Substitutions in a Minibinder Against a Mycoplasmatota Thioredoxin

The starting design, an 84-residue minibinder, sat with its first strand paired to a strand of a Mycoplasmatota thioredoxin and its first helix alongside. All structures here were modeled, and every effect on binding is a prediction rather than a measurement.

Target sequence: MPIFDIHSTEDINNKILTSPNVVIVFHQPNCGACILYENTIDEVNKKFDNQNLVIIRMNVRENPNFARENLVQGTPTSLFYKNGKQVRRFEGYVTTEVLEGHLKNSKLIS

Starting binder sequence: DNLSLDDFIDFINERLEKIDKKFGIRLSVSFDDTKGQLRFSFYYKKDLSGKAKKEIRKIVRRVRRFARKKGYRLRLVIRRVKKF

Predicted complex (target, then binder):
């Protein structure tokens, strides 16, 4: 599954409602932690490609209202959705192993 | 009441889906790993009916009880939105 760059509130919400496992990563330009986190996200997306994990990158500069409505105070910020419901959130860069652990605990991957 | 954190979140969110459909609202329970706390989120487009408020209060009480039993803080987040 490709990583989706989506900024429209409507399109993001459609993905949340139609996909069983969704991760939204809020990011912005000139964010060093965001650049580092891209590697983690790429590794996880490739490793779990066969599990229908949908990863959305949301540039907060492109839709600041959506970031604000989700109480995003910094980047990167990760939100996990399972069957249309938010189940987990966290701020900051994490390693591939940590992201995998979060995903497994929330049952977004097996 | 002896569910793990993640199983409890799943259990509550399954029940919230029925309330969402019945009243046209969006509710969720999540865990904020950075702050170490449970979050109960109310996303709605219109004022809540008295019937919806009653059902929501029942679920909030159950989430509060779980949070207290497990030693988690509970944050209530209330947001009016244009779109879900």
């Amino acid at each position: 599954m490709p990583i989706f760059d989506i900024h429209s509130t409507e399109d993001i919400n459609n993905k949340i409602l139609t996909s069983p496992n969704v991760v939204i990563v809020f990011h912005q330009p000139n964010c060093g932690a965001c650049i580092l986190y891209e590697n983690t996200i790429d590794e996880v997306n490739k490793k779990f490609d066969n599990q229908n994990l949908v990863i959305i990158r949301m540039n907060v500069r492109e839709n600041p209202n959506f970031a604000r409505e989700n109480l995003v105070q910094g980047t990167p910020t990760s939100l996990f959705y399972k069957n249309g419901k938010q189940v987990r959130r966290f701020e900051g860069y994490v390693t591939t192993e940590v992201l995998e652990g979060h995903l497994k605990n929330s049952k977004l991957i097996s | 009441d002896n569910l793990s954190l993640d199983d409890f979140i799943d259990f509550i969110n399954e029940r919230l889906e029925k309330i969402d459909k019945k009243f046209g609202i969006r509710l969720s329970v999540s865990f904020d790993d950075t702050k170490g706390q449970l979050r109960f989120s109310f996303y709605y487009k219109k004022d809540l009916s008295g019937k919806a408020k009653k059902e929501i209060r029942k679920i909030v009480r159950r989430v509060r009880r779980f949070a207290r039993k497990k030693g988690y803080r509970l944050r209530l987040v209330i947001r009016r939105v244009k779109k879900f």

Binder Phe31 and Asp33 made backbone hydrogen bonds with target Val87 and Arg89. From the binder helix, Asp6, Asp7, Asp10 and Asp20 formed salt bridges with a basic target surface comprising Lys82, Lys85, Arg88 and Lys107. Each trial made substitutions in the best binder so far, called the parent sequence, and was judged against it.

1. With T34P and Y43L, predicted binding suffered greatly. Binder Thr34 had hydrogen-bonded to the backbone of target Glu91, while Tyr43 only grazed the target. The variant could not be placed reliably. Proline lacks a hydroxyl and restricts the backbone, which may have disturbed the loop, although its effect was not isolated.

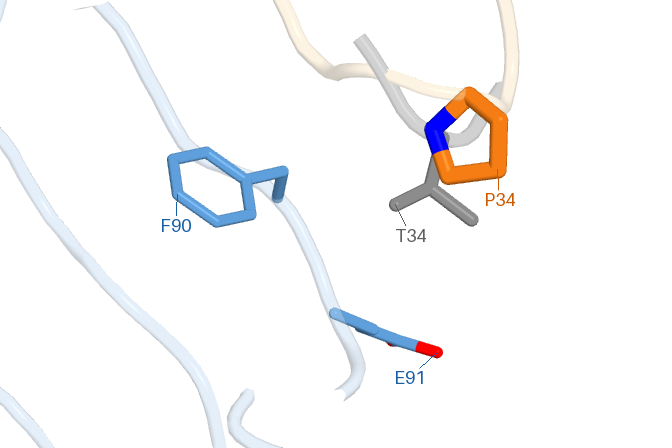
T34P near target Phe90 and Glu91, with the old side chain gray, the new one orange and target residues blue. Dashes in these pictures mark polar contacts in a single prediction; only those that persist from model to model count as bonds in the text.

2. The T34N and F84Y variant showed much poorer predicted binding. The binder shifted, and neither new residue held a stable contact: position 34 lost target Glu91, and position 84 lost its backbone hydrogen bond to target Asn13. Binder Asp10 also parted from target Lys107. Either substitution could have caused the shift.

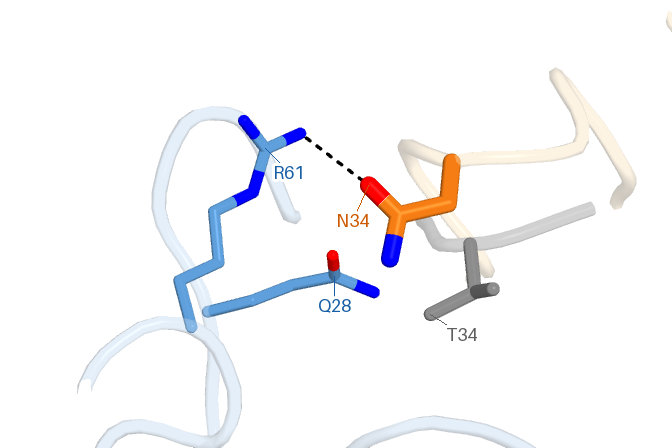
T34N with target Gln28 and Arg61, the old binder overlaid on the new pose.

3. The result for R26T, F31Q and V77M was poorer predicted binding. The binder adopted a different pose, with its Gln31 pairing with target Thr75 in place of Val87 and Arg89. Binder Thr26 met target Val98, and position 77 left target Leu71. Loss of the original strand pairing probably outweighed the new contacts.

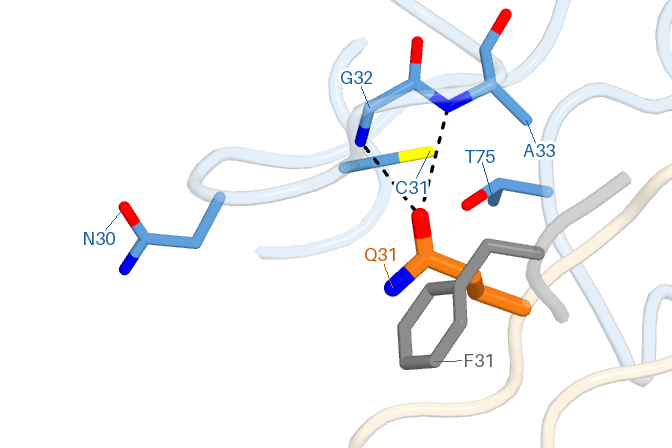
F31Q with target Cys31, Gly32 and Thr75, the old binder overlaid on the new pose.

4. The substitutions E17S, L27S and T34N made the predicted hold tighter, giving a new parent sequence. Binder Asn34 kept threonine's contacts with target Glu91 and added packing against Phe90. The new serines preserved their predecessors' contacts, while binder Ser28 gained target Gln86 and binder Asp10 lost target Lys107. Asparagine's longer reach may have helped, but trial 2 suggests that the accompanying substitutions mattered.

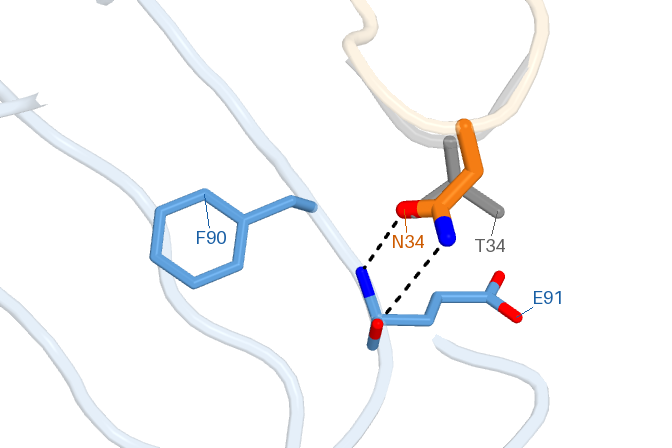
T34N beside target Phe90 and Glu91.

5. With D6N, D20N and R79A, predicted binding fell sharply, and no dependable pose emerged. The binder aspartates had paired with target Arg88 and Lys85, and binder Arg79 had rested on target Leu71. Neutral amides cannot form salt bridges, so reduced attraction to the basic surface is a plausible cause.

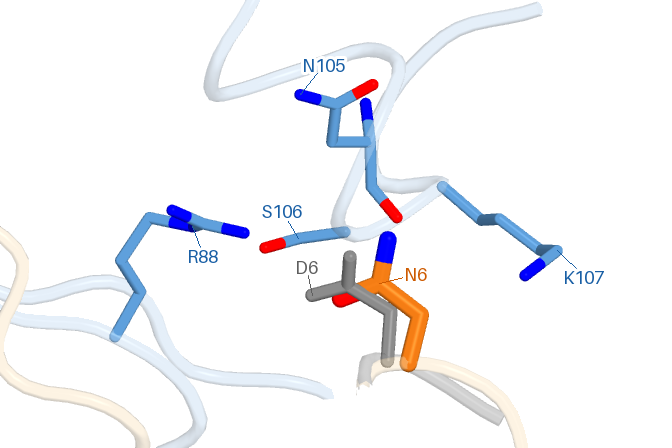
D6N overlaid on the earlier pose, near target Arg88 and Asn105.

6. The D6S, S27E and F31Y variant showed far poorer predicted binding, and its placement was uncertain. Serine could not reproduce the salt bridge from binder Asp6 to target Arg88. Binder positions 27 and 31 had bonded through their backbones, so any harm from those side chains may have been indirect.

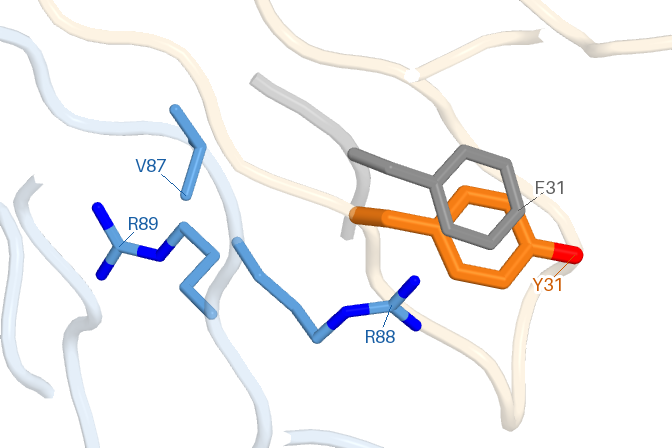
F31Y overlaid on the earlier pose, near target Val87, Arg88 and Arg89.

7. For D7A, S17D and N34G, the outcome was poorer predicted binding. Binder Ala7 lost the salt bridge to target Lys107, and binder Gly34 gave up the hydrogen bond to target Glu91 and merely brushed Phe90. Position 17 remained marginal. Removing either interacting side chain could account for the decline.

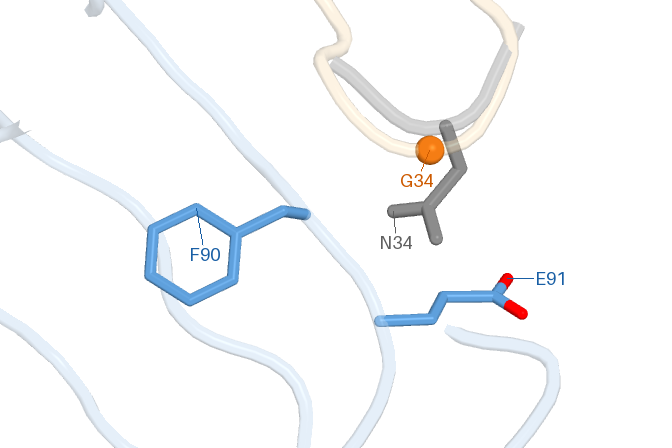
N34G beside target Phe90 and Glu91.

8. The substitutions S27A, V29L and L74Y left the predicted hold about the same and were not retained. Binder Ala27 kept the backbone hydrogen bond to target Lys85, which needs no side-chain hydroxyl. Position 29 still skimmed the target, and position 74 had no lasting contact. Binder Asp10 regained target Lys107, while binder Ser28 lost target Gln86.

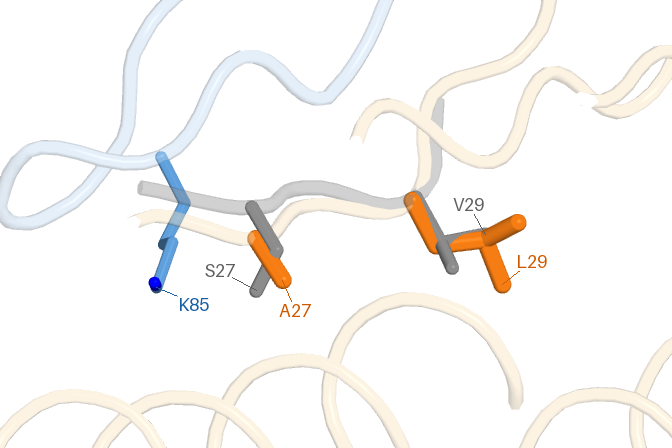
S27A and V29L near target Lys85.

9. With F31H and D33Y, modeled binding suffered severely, leaving no trustworthy pose. Both binder positions had belonged to the strand pairing, and Asp33 had also formed a salt bridge with target Arg88. Replacing that charge with a bulky ring, while making position 31 more polar, may have unsettled the center of the interface.

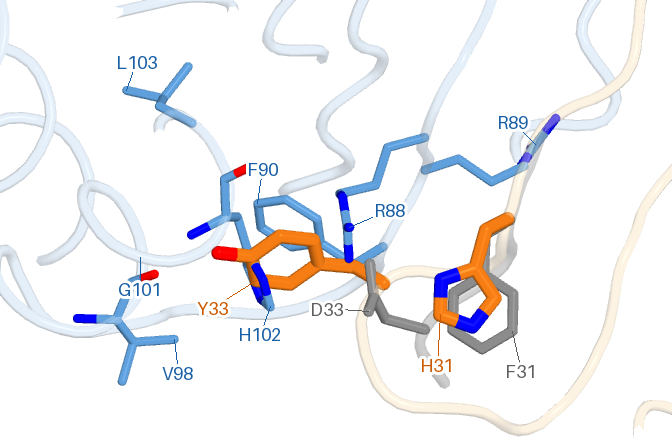
D33Y and F31H overlaid on the earlier pose, near target Arg88, Arg89 and His102.

10. The R39L and K83H variant showed better predicted binding and became the parent sequence. Binder Arg39 had placed its positive charge beside target Arg89. Leucine kept that packing and also reached target Leu71, although binder Val77 drew back from it. Position 83 had no persistent contact before or after, so relief of repulsion is a likely, though unisolated, explanation.

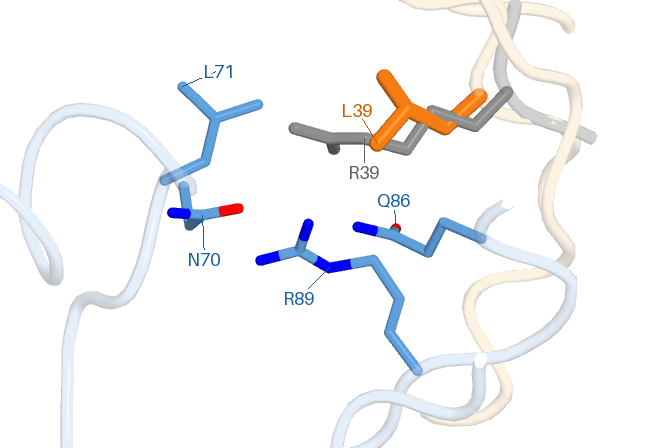
R39L with target Leu71 and Arg89.

11. The result for S28D, F42L and Y43R was improved predicted binding, and all were carried forward. Binder Asp28 still lay against target Lys85 and Gln86 and added a hydrogen bond to the latter's backbone. Position 42 stayed off the interface, while position 43 lost a hydrogen bond to target Glu69. An acid plausibly suited the basic neighborhood, but the credit cannot be divided.

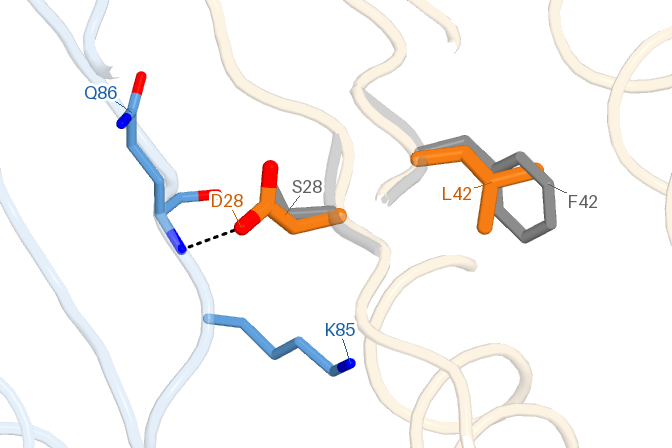
S28D and F42L with target Lys85 and Gln86.

12. The substitutions N13R and R75E made the predicted hold much looser, with no reliable placement. Binder Asn13 had rested against target Lys85, whereas binder Arg75 scarcely reached target Leu71. An arginine facing that lysine may have introduced repulsion.

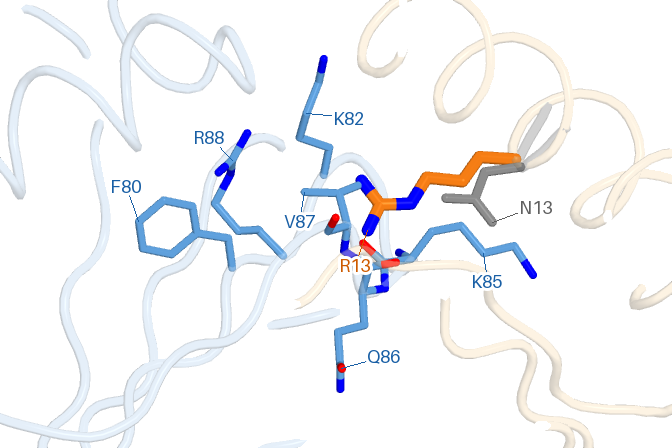
N13R overlaid on the earlier pose, near target Lys82 and Lys85.

13. With V29Y and R79V, predicted binding suffered greatly. Binder Val79 could not supply arginine's hydrogen bond to the backbone of target Glu69. Binder Tyr29, despite its size, made only glancing contacts, as valine had. These modest changes do not fully explain so large a loss.

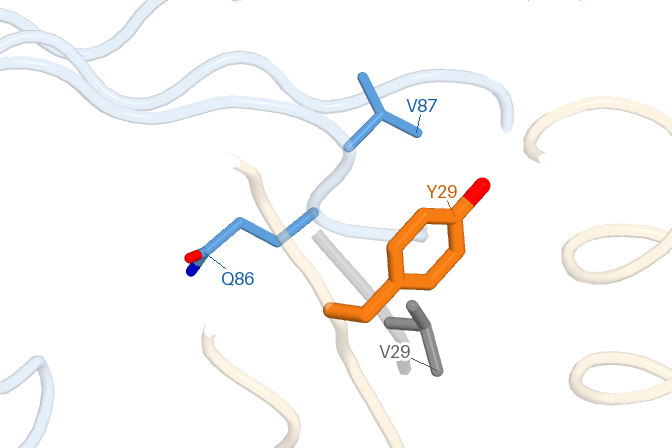
V29Y beside target Gln86 and Val87.

14. The L16E, V29P and F31L variant showed much poorer computed binding. Binder Glu16 gained a salt bridge with target Lys85, against which binder Pro29 also packed, and position 31 kept its strand pairing. However, the binder shifted, and despite other new contacts its Asp6 and Asp7 lost target Arg88 and Lys107. Proline may have distorted the strand and displaced the helix.

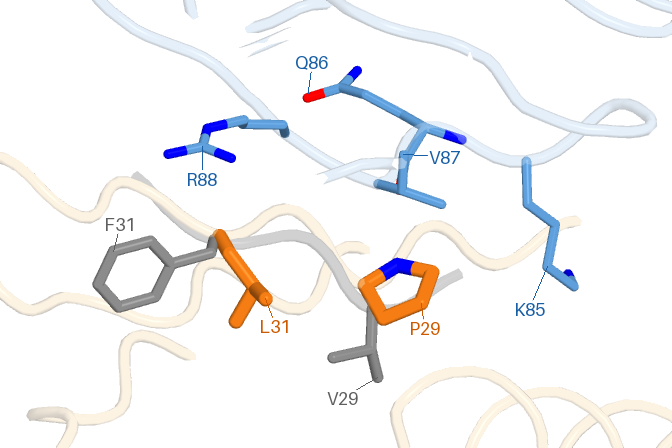
F31L and V29P along target Lys85 through Arg88.

15. For V29E, D32N and V77N, the outcome was far poorer predicted binding and an unresolved pose. Binder Asp32 had lain against target Arg89, so neutralizing it may have cost attraction. Both valines had hardly met the target, but polar replacements could have destabilized the binder's own strands.

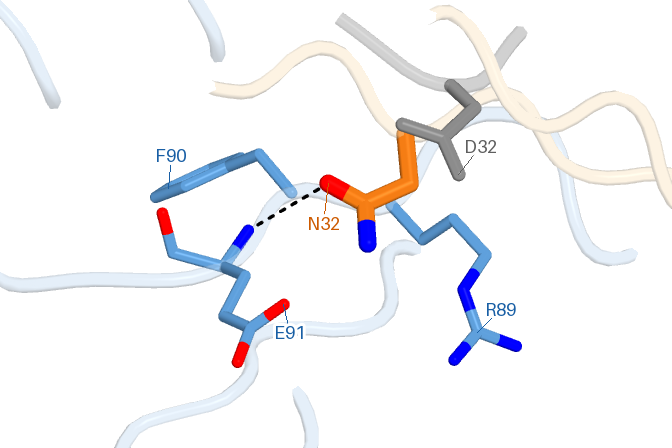
D32N near target Arg89, Phe90 and Glu91.

16. The substitutions I9Y, D32E and R75N greatly loosened the predicted hold, and the variant had no convincing pose. Binder Ile9 had made hydrophobic contact with target Val87, where tyrosine may have been too large. Position 32, previously against target Arg89, kept its charge but grew longer, and position 75 had been peripheral.

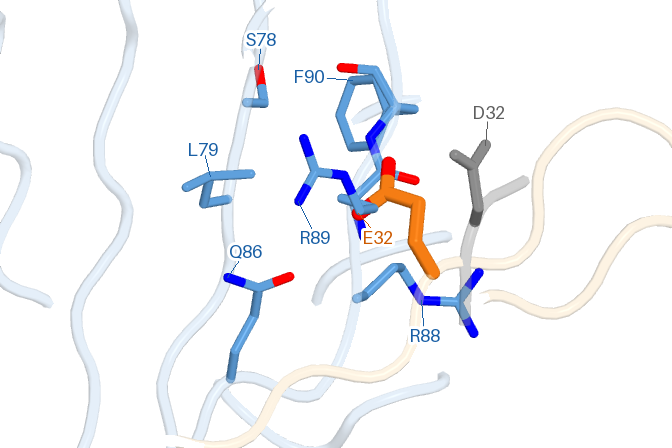
D32E overlaid on the earlier pose, near target Arg88, Arg89 and Phe90.

17. With D20F and D33Y, predicted binding deteriorated sharply, and no pose could be trusted. Aromatic rings replaced binder acids that had paired with target Lys85 and Arg88. Together with trial 9, this suggests that tyrosine was unsuited to position 33, although it was never tested alone.

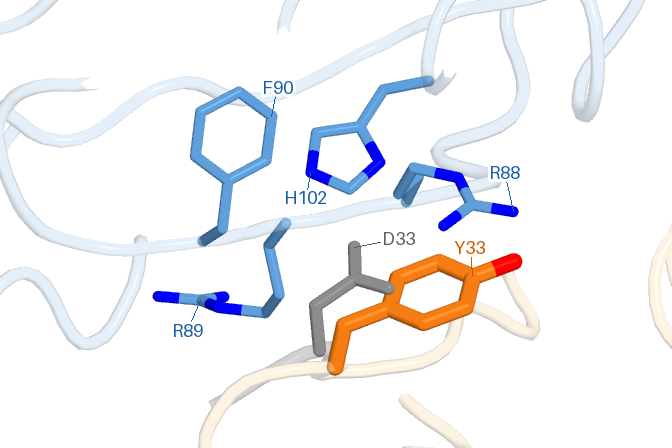
D33Y overlaid on the earlier pose, near target Arg88, Arg89 and His102.

18. The S30T, R75L and R79Y variant showed poorer predicted binding. Binder Thr30 exchanged serine's hydrogen bond to target Gln86 for bonds to the target backbone at Val87 and Arg88. Binder Tyr79 kept the bond to target Glu69, position 75 lost its faint contact, and binder Asp10 lost target Lys107. These exchanges offer no clear cause.

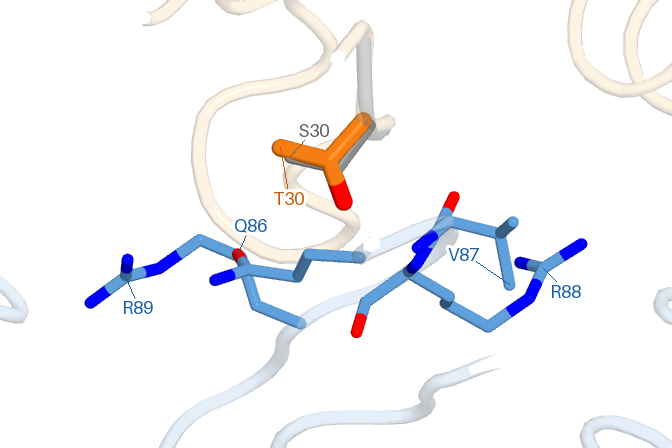
S30T along target Gln86 through Arg89.

19. For S27G and N34F, predicted binding was essentially unaffected, and the parent sequence stood. Binder Gly27 kept its backbone bond to target Lys85, while binder Phe34 packed against target Phe90 and Glu91 without asparagine's hydrogen bond. New contacts with target Glu69, Gln73 and His102 may have offset both this loss and the separation of binder Asp10 from target Lys107.

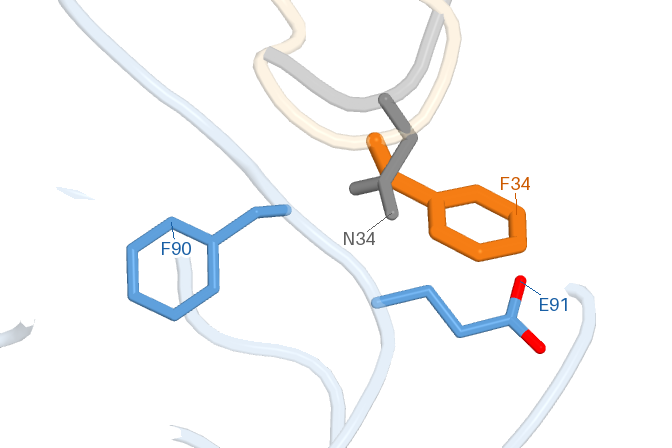
N34F beside target Phe90 and Glu91.

The best design came from trial 11 and carried E17S, L27S, S28D, T34N, R39L, F42L, Y43R and K83H. Its interface was modeled with confidence, and its predicted binding was far better than that of the starting design.

Final binder sequence: DNLSLDDFIDFINERLSKIDKKFGIRSDVSFDDNKGQLLFSLRYKKDLSGKAKKEIRKIVRRVRRFARKKGYRLRLVIRRVKHF

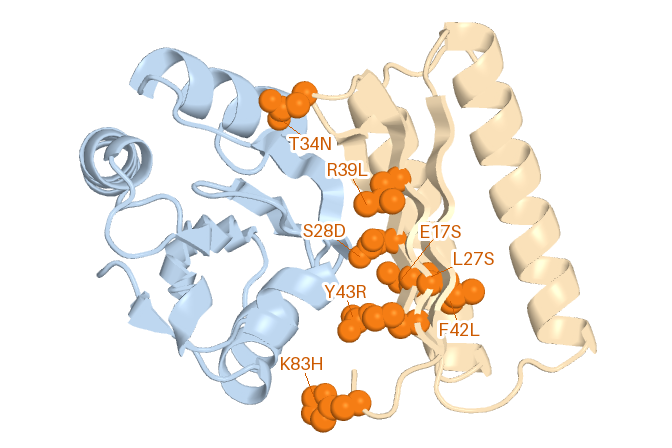
The final complex, with the target pale blue, the binder pale orange and side chains that differ from the start as orange spheres.

Against this target, the predictions favored a binder strand paired along target Lys85 to Arg89, with backbone bonds from binder positions 27, 31 and 33. The best design kept Ser30 and Phe31, whereas serine, alanine and glycine were all compatible with position 27. Around this strand, the predictions favored aspartates at binder positions 6, 7, 10, 20, 28, 32 and 33, facing the target's lysines and arginines, although the bridge from binder Asp10 to target Lys107 appeared dispensable.

They also favored aliphatic side chains at binder positions 9 and 39, against target Val87 and Leu71, and a residue at 34, such as asparagine or phenylalanine, able to reach target Phe90 and Glu91. The changes to avoid were removing the interface acids, placing positive charge at binder position 13 or 39, replacing binder Phe31, and putting proline in the pairing strand or its adjoining loop. Because every trial combined substitutions, each of these preferences remains an inference.